# Editing a minibinder against a ribonuclease P protein

The target is the protein component of ribonuclease P from a Planctomycetota bacterium.

Target sequence: MPRYPFRPDQRVRQPAEYEAVFARKHSAGDGVLLIFVDLRTTGPSRLGTSVGKRLGNSVIRHRWKRLLREAFRLAQHELPLALDIVVVPRATVIPTLTQISQSLRKLINKAHRKARAARPADPPPPAGGQTPPPP

Starting binder sequence: MSEIELAKFMAMFLFGQAEDEKDKKKKKEMLSMAKQLRKLVKKKASDKEFIKQIDKVIDWFVKN

Structure prediction before any mutation:
Amino acid sequence: MPRYPFRPDQRVRQPAEYEAVFARKHSAGDGVLLIFVDLRTTGPSRLGTSVGKRLGNSVIRHRWKRLLREAFRLAQHELPLALDIVVVPRATVIPTLTQISQSLRKLINKAHRKARAARPADPPPPAGGQTPPPP
Amino acid sequence: MSEIELAKFMAMFLFGQAEDEKDKKKKKEMLSMAKQLRKLVKKKASDKEFIKQIDKVIDWFVKN
Repeated sequence: MPRYPFRPDQRVRQPAEYEAVFARKHSAGDGVLLIFVDLRTTGPSRLGTSVGKRLGNSVIRHRWKRLLREAFRLAQHELPLALDIVVVPRATVIPTLTQISQSLRKLINKAHRKARAARPADPPPPAGGQTPPPP
Repeated sequence: MSEIELAKFMAMFLFGQAEDEKDKKKKKEMLSMAKQLRKLVKKKASDKEFIKQIDKVIDWFVKN
């Protein structure tokens, strides 16, 4: 068994699930990837990919999907809990697994911070958050 | 996910973002891109047309 498995329940699959992620308005991107995230209340983080004809033929698309799943699998112990993540690759030239992994980890943390800051239940204090008063 | 589905979802995202956007220039850019994506979906545009507009939108997201 791989040390960090990628299970079927860790996939964003149905159109309604993808739609929910895009409705939450949280994204981050760099030269390698663009991602969209949604906060979940429970369960493991999940990965959805948008790997279509813009990226190339079926061989290239399969390679993208495999690399993205592997990068997610390897990074899952470092991910914030309970995210749905939709990944849109940018380049038609496939980056290395290392490049994809570095981008994915950076962007997930960035988008997660944005999503947490936007949560409505108890918004942070205004003015850059309440700094602790000086002693 | 197909290019048509991605275009639909990106248009939805852009319309939603524009609704909350206070920078008039960014708001106008988001609405323009979203309307173009919606237009391509409605006319069932070619893959080439979708790819061109999707790449433009992705580039915009990375810059913003």

All structures and binding effects described here are predicted by computation, and none has been measured.

1. What happens on changing the binder's leucine 6 to histidine? The edit is predicted to be very harmful. Leu6, in the first helix, rests against the target's Ser50 and Val88, whereas the histidine variant has no reliable placement on the target. A polar ring probably fits poorly where a hydrophobic side chain meets this strand surface. The starting sequence remains the best design so far.

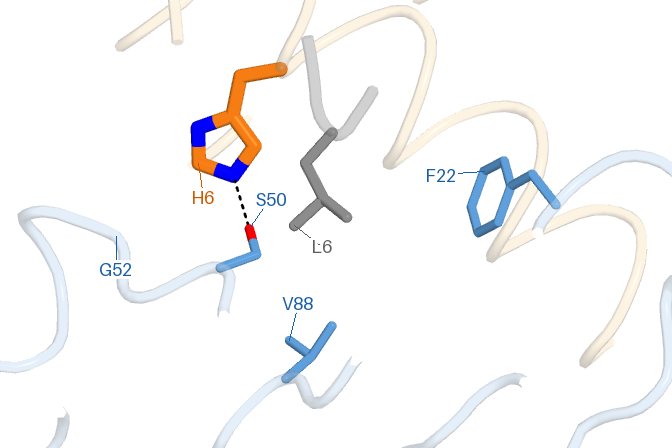
Leucine 6 to histidine near the target's Ser50 and Val88, with the old side chain gray, the new one orange and target residues blue. In every panel, a dashed line is a polar contact in that particular model; the text counts only contacts that most of the models share.

2. How does the binder fare with methionine 12 to leucine and glutamate 19 to glutamine? Predicted affinity is about the same, and neither edit is kept. Met12 lies across the target's Glu19, Phe22 and Ala23, while the shorter leucine reaches only Ala23. The binder's Glu19 just grazes the target's Lys25, and glutamine makes no lasting contact. The lost contacts appear to contribute little.

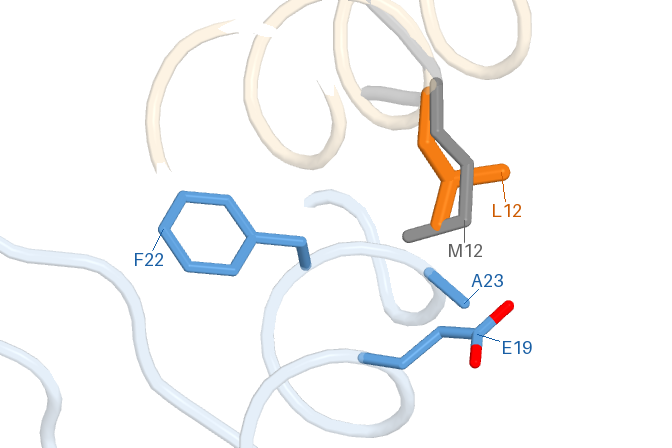
Methionine 12 to leucine, with the target's Glu19, Phe22 and Ala23.

3. What comes of reversing a charge, with glutamate 3 to lysine? The variant is predicted to bind far more weakly and is dropped. Glu3, at the start of the first helix, sits against the target's Gly52 and Lys53 and hydrogen bonds to the backbone of Lys53 and Arg54. With lysine, the model finds no convincing complex. The likely reason is that lysine cannot accept hydrogen bonds from backbone amides and brings positive charge to an already positive patch.

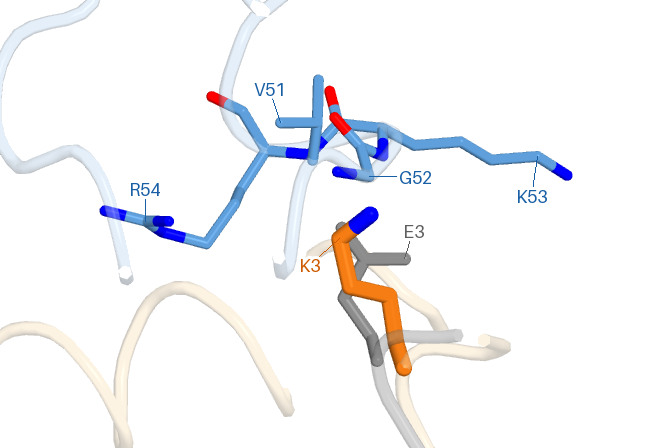
Glutamate 3 to lysine, laid onto the earlier design's pose beside the target's Gly52, Lys53 and Arg54.

4. What about three hydrophobic replacements: glutamate 3 to valine, glutamine 17 to leucine and aspartate 55 to phenylalanine? Predicted affinity is far lower, so the set is discarded. The new side chains cannot make Glu3's hydrogen bonds, Gln17's hydrogen bond to the backbone of the target's Lys25, or Asp55's salt bridge from the third helix to the target's Arg54. The binder's position becomes uncertain. Round 3 makes the loss of Glu3 a suspect, but the effects cannot be separated.

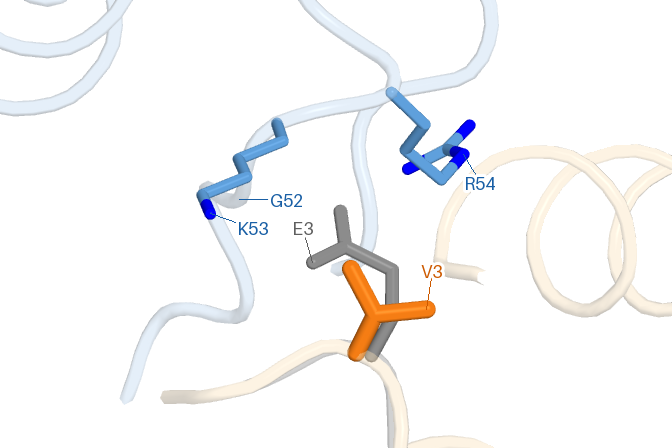
Glutamate 3 to valine, overlaid on the earlier pose with the target's Gly52, Lys53 and Arg54.

5. What does glutamine 17 to tyrosine do on its own? It is predicted to be harmful and is not kept. The ring leans on the target's Lys25 but gives up the hydrogen bond to its backbone. The binder's Phe13 also loses touch with the target's His26 and Ser27, although its Met1 gains a backbone hydrogen bond with the target's Thr49. The bulky ring may shift how the first helix sits.

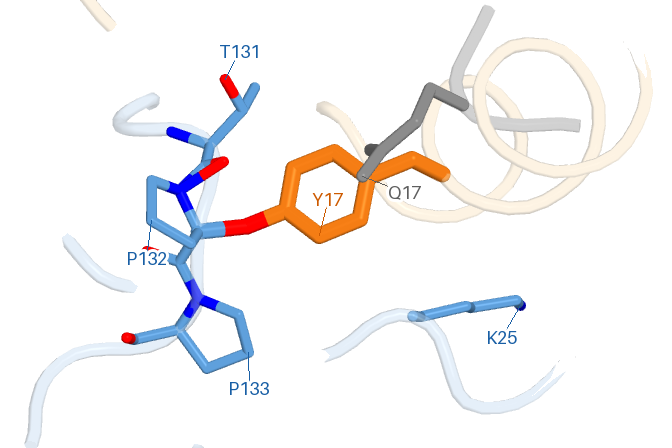
Glutamine 17 to tyrosine, with the target's Lys25 and Thr131 to Pro133.

6. How do phenylalanine 9 to leucine, glutamine 17 to valine and isoleucine 54 to methionine work together? The binder is predicted to bind much more weakly, and the edits are set aside. Phe9 covers Pro15, Tyr18, Glu19 and Phe22 on a target helix, and leucine keeps all but Pro15. Val17 trades the hydrogen bond for simple contact with the target's Lys25, while the binder's position 54 only brushes the target's Arg54 either way. The binder's Met10 gains contact with the target's Phe36, but Met1, Phe13 and Phe61 each lose an aromatic partner. These scattered losses suggest a poorer overall fit, with no single edit clearly responsible.

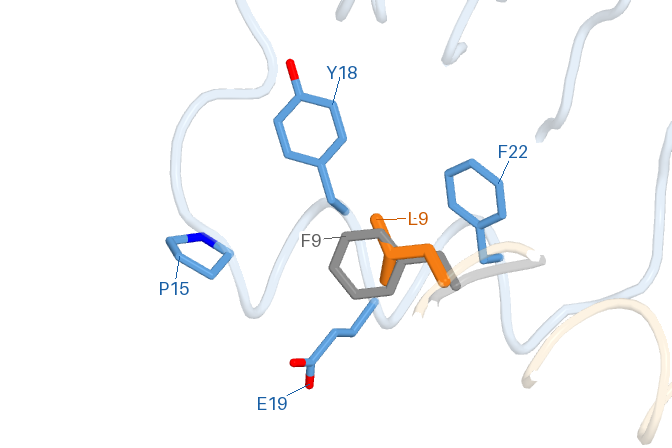
Phenylalanine 9 to leucine against the target's Pro15, Tyr18, Glu19 and Phe22.

7. What follows from phenylalanine 9 to isoleucine, aspartate 47 to glutamate and aspartate 55 to serine? The combination is predicted to be very harmful, leaving the starting sequence in place. The edits alter Phe9's contact with the target helix and both ends of a pair of salt bridges, from the binder's Asp47 and Asp55 to the target's Lys53 and Arg54. No dependable binding arrangement emerges, so there are no new contacts to show which edit matters.

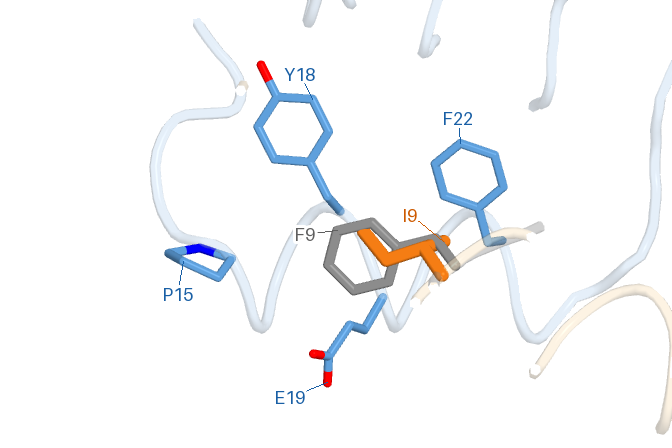
Phenylalanine 9 to isoleucine, with the target's Pro15, Tyr18, Glu19 and Phe22.

8. What is the effect of phenylalanine 9 to asparagine with glutamine 17 to lysine? Predicted affinity is higher, and this becomes the best design so far. Asn9 touches only the target's Glu19 and Phe22, and Lys17 makes slight contact with the target's Lys25 in place of the hydrogen bond. Meanwhile, the backbone of the binder's Met1 gains hydrogen bonds with the target's Thr49 and Ser50. A better seated amino terminus could help, but the Thr49 bond also appeared in round 5, so the contacts do not fully explain the gain.

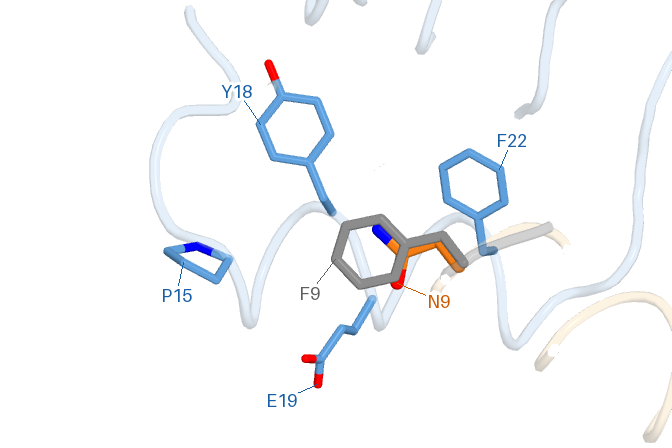
Phenylalanine 9 to asparagine beside the target's Pro15, Tyr18, Glu19 and Phe22.

9. How does this design respond to glutamate 3 to tryptophan? It is predicted to bind far more weakly, so Glu3 stays. Glutamate nestles against the target's Gly52, Lys53 and Arg54 and bonds to the backbone of the last two, whereas the tryptophan variant cannot be placed with confidence. Like lysine and valine, tryptophan lacks the oxygen atoms that this site seems to need.

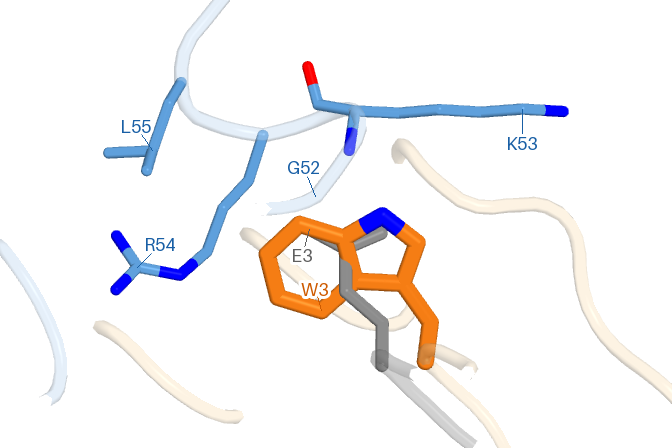
Glutamate 3 to tryptophan, superposed on the earlier pose near the target's Gly52 to Leu55.

10. Where do leucine 6 to valine, aspartate 47 to phenylalanine and aspartate 55 to tryptophan lead? Predicted affinity is much lower, and none is carried forward. Leu6 now touches the target's Phe22 as well as Ser50 and Val88, and valine may be too short to fill that space. The two aromatic replacements also remove the salt bridges to the target's Lys53 and Arg54. With no trustworthy model of the complex, the cause remains open.

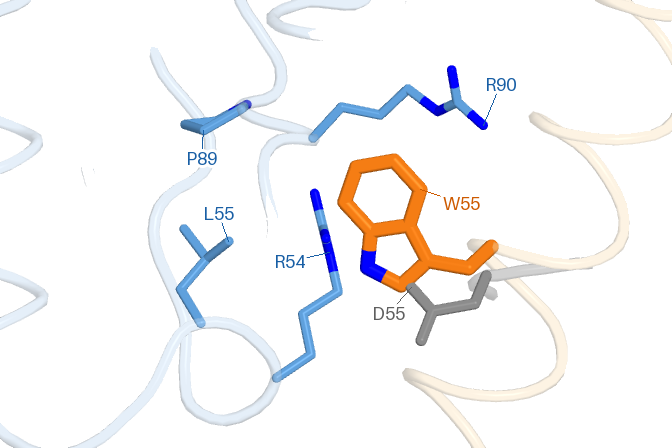
Aspartate 55 to tryptophan, placed on the earlier pose with the target's Arg54, Leu55, Pro89 and Arg90.

11. What changes with isoleucine 51 to phenylalanine? The edit is predicted to be helpful and gives a new best design so far. In the third helix, Ile51 touches only the target's Arg54, while phenylalanine reaches Lys53 too. The binder's Ile54 also settles against Arg54, although Glu3 loses some contact with the target's Lys53 and Leu6 with its Ser50. An aromatic face suits the long stems and positive tips of lysine and arginine, which plausibly accounts for the gain.

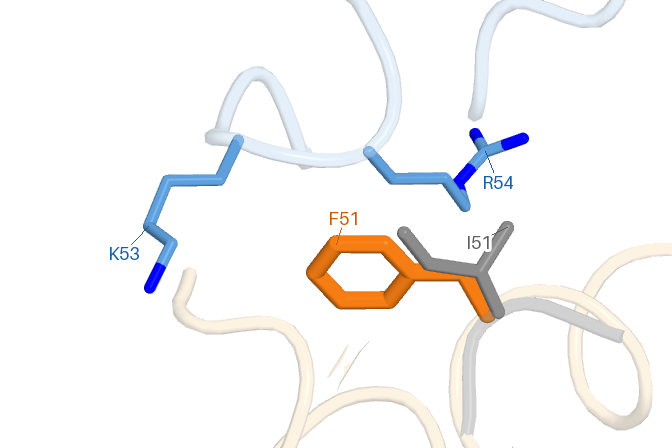
Isoleucine 51 to phenylalanine, with the target's Lys53 and Arg54.

12. What results from glutamate 3 to aspartate, glutamate 5 to methionine and phenylalanine 61 to isoleucine? The variant is predicted to bind more tightly, and all three edits join the best design so far. Asp3 preserves the hydrogen bonds to the backbone of the target's Lys53 and Arg54. Met5 lies against the target's Pro15, which glutamate hardly reached, and Ile61 keeps contact with the target's Leu34 but not Phe36. The binder's Leu6 regains the target's Ser50 and Val62 picks up Leu34, while Met1 loses its hydrogen bond to Ser50. Added hydrophobic contact may help, but the credit belongs to the set.

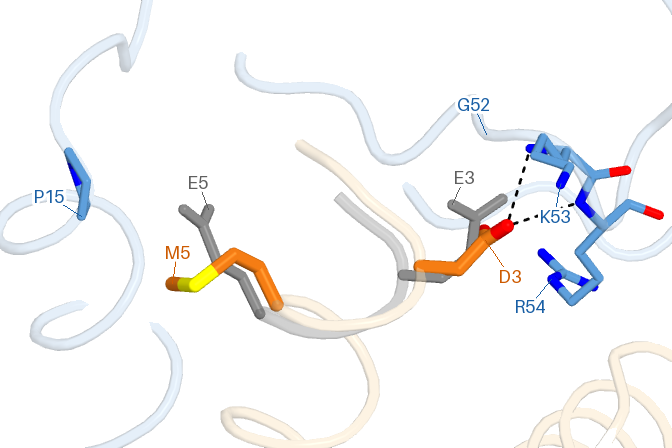
Glutamate 3 to aspartate and glutamate 5 to methionine, with the target's Pro15, Gly52, Lys53 and Arg54.

13. What happens with aspartate 47 to proline and aspartate 55 to alanine? The pair is predicted to be harmless but no improvement, and is not adopted. Both salt bridges disappear: Pro47 simply touches the target's Lys53, and Ala55 is out of regular contact. The binder's Asp3 forms a salt bridge with the target's Arg54, which may compensate, and a few other contacts shift. Neither original bridge seems essential in this design.

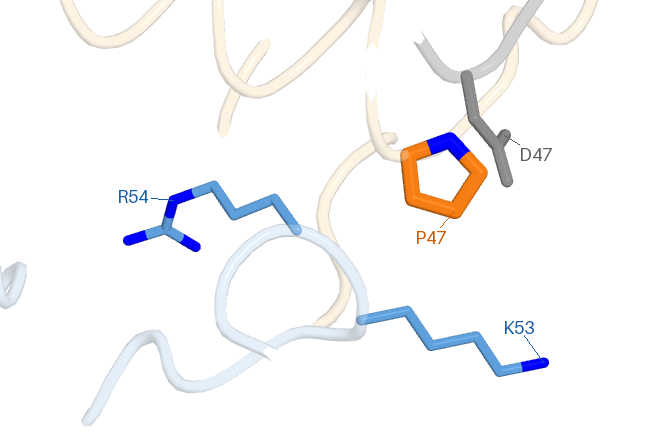
Aspartate 47 to proline near the target's Lys53 and Arg54.

14. What if two positions revert, with aspartate 3 to glutamate and phenylalanine 51 to isoleucine? Predicted affinity is lower, so Asp3 and Phe51 stay. Glu3 still bonds to the target backbone, but Ile51 no longer reaches the target's Lys53, and the binder's Ile54 loses the target's Arg54. This mirrors round 11 and points to the missing ring, though position 3 may also contribute.

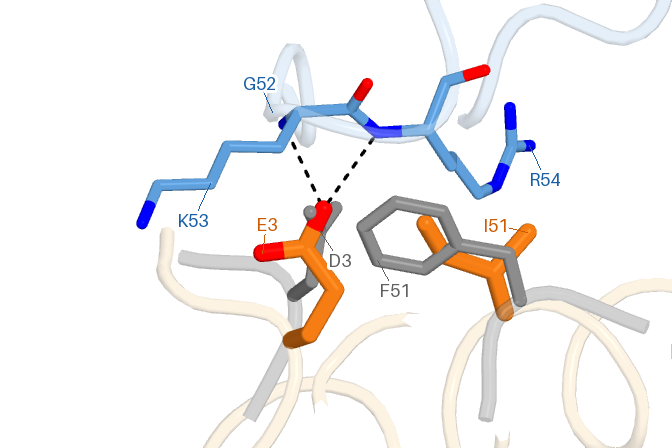
Aspartate 3 to glutamate and phenylalanine 51 to isoleucine, with the target's Gly52, Lys53 and Arg54.

15. How do lysine 42 to arginine, lysine 52 to alanine and aspartate 55 to asparagine affect the binder? They leave predicted affinity about level and are not kept. The binder's position 42, in the second helix, and position 52, in the third, have no consistent contact with the target before or after. Asn55 replaces the salt bridge to the target's Arg54 with a hydrogen bond and close contact, again suggesting that this charge is optional.

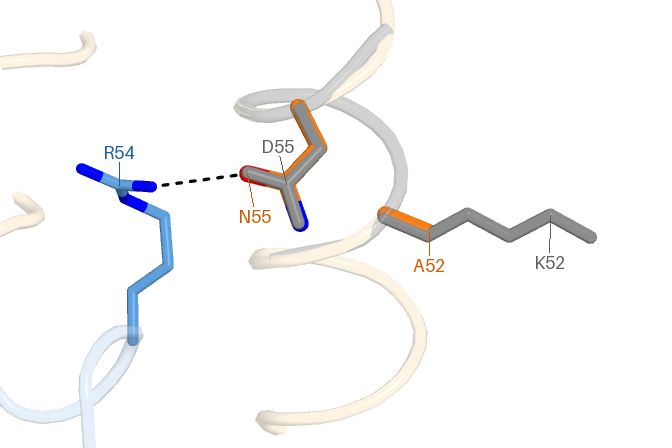
Aspartate 55 to asparagine and lysine 52 to alanine, with the target's Arg54.

16. And methionine 10 to leucine, aspartate 55 to asparagine and isoleucine 58 to threonine? This set is predicted to be roughly neutral, so the best design so far stands. Leu10 makes firmer contact with the target's Phe36 than methionine does, and Asn55 again hydrogen bonds to the target's Arg54. Ile58 spans the target's Leu34, Val88 and Arg90, whereas the smaller threonine retains only Leu34. A gain at one position may offset a loss at another.

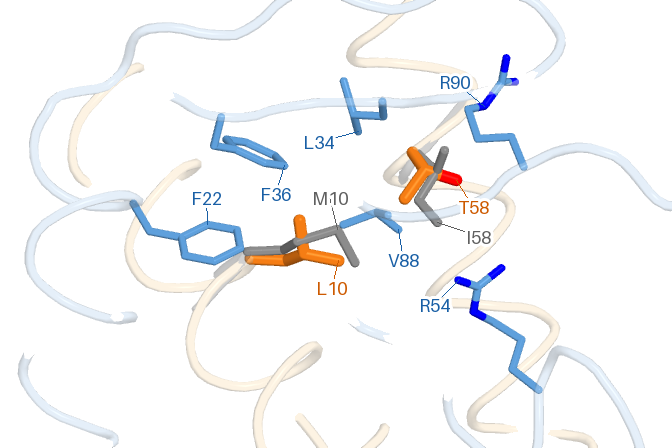
Isoleucine 58 to threonine and methionine 10 to leucine, with the target's Phe22, Leu34, Phe36, Val88 and Arg90.

17. What is the outcome of leucine 6 to valine, phenylalanine 51 to asparagine and valine 62 to arginine? The variant is predicted to bind far more weakly and is rejected. Val6 loses the target's Phe22 and Val88 and scarcely reaches Ser50, while Asn51 keeps the target's Arg54 but loses Lys53. Arg62 gives up the target's Gly29, Asp30 and Leu34 and puts a positive charge close to its Arg90. The binder's Met1 also loses its hold on the target's Phe22, Thr49 and Ser50. Lost packing and charge repulsion could both contribute.

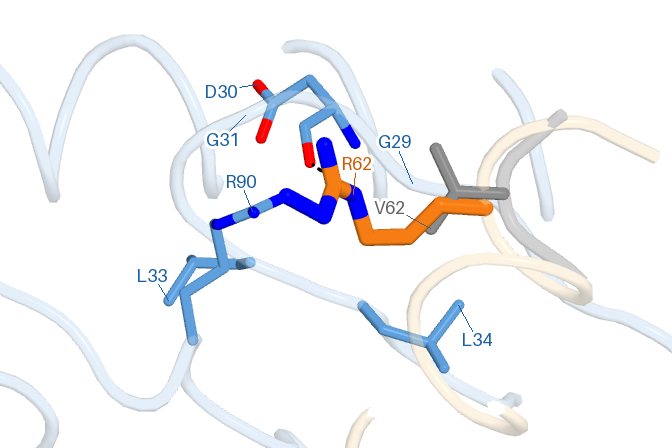
Valine 62 to arginine near the target's Gly29, Asp30, Leu34 and Arg90.

The best design overall comes from round 12 and carries Asp3, Met5, Asn9, Lys17, Phe51 and Ile61. It is predicted to bind far more tightly than the starting design, with a confidently modelled interface.

Final binder sequence: MSDIMLAKNMAMFLFGKAEDEKDKKKKKEMLSMAKQLRKLVKKKASDKEFFKQIDKVIDWIVKN

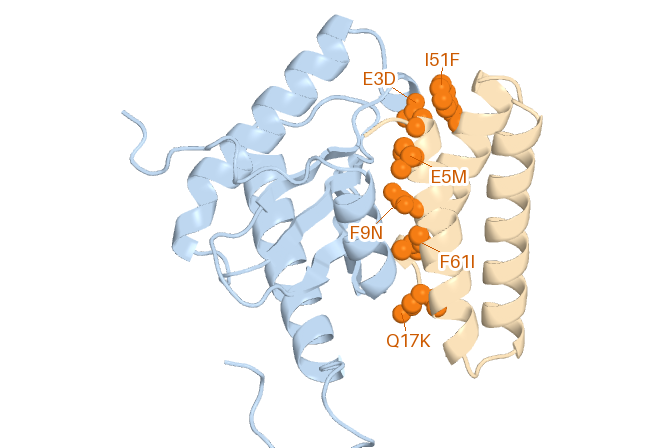
The final complex, with the target pale blue, the binder pale orange and side chains that differ from the start as orange spheres.

The predictions favor a binder whose first and third helices carry the interface. Position 3 should be aspartate or glutamate, bonding to the backbone of the target's Lys53 and Arg54. Position 6 favors leucine against the target's Phe22, Ser50 and Val88, and position 51 favors phenylalanine across its Lys53 and Arg54. Met5 and Ile61 offer hydrophobic contact with the target's Pro15 and Leu34, and Asn9 and Lys17 work as a pair, but none of these four is tested alone.

The binder's Met1, Phe13, Gly16, Asp20 and Asp59 also make contacts in the model, the two aspartates pairing with the target's Lys25 and Arg90, though their importance is untested. Positions 12, 47, 55 and 58 tolerate some substitutions, so a salt bridge or extra contact does not always mean higher predicted affinity.

The predictions argue against lysine or tryptophan at binder position 3, histidine at 6 and tyrosine at 17. Valine at 3 or 6, aromatic residues at 47 or 55, and arginine at 62 are also doubtful choices, although they appear only alongside other edits.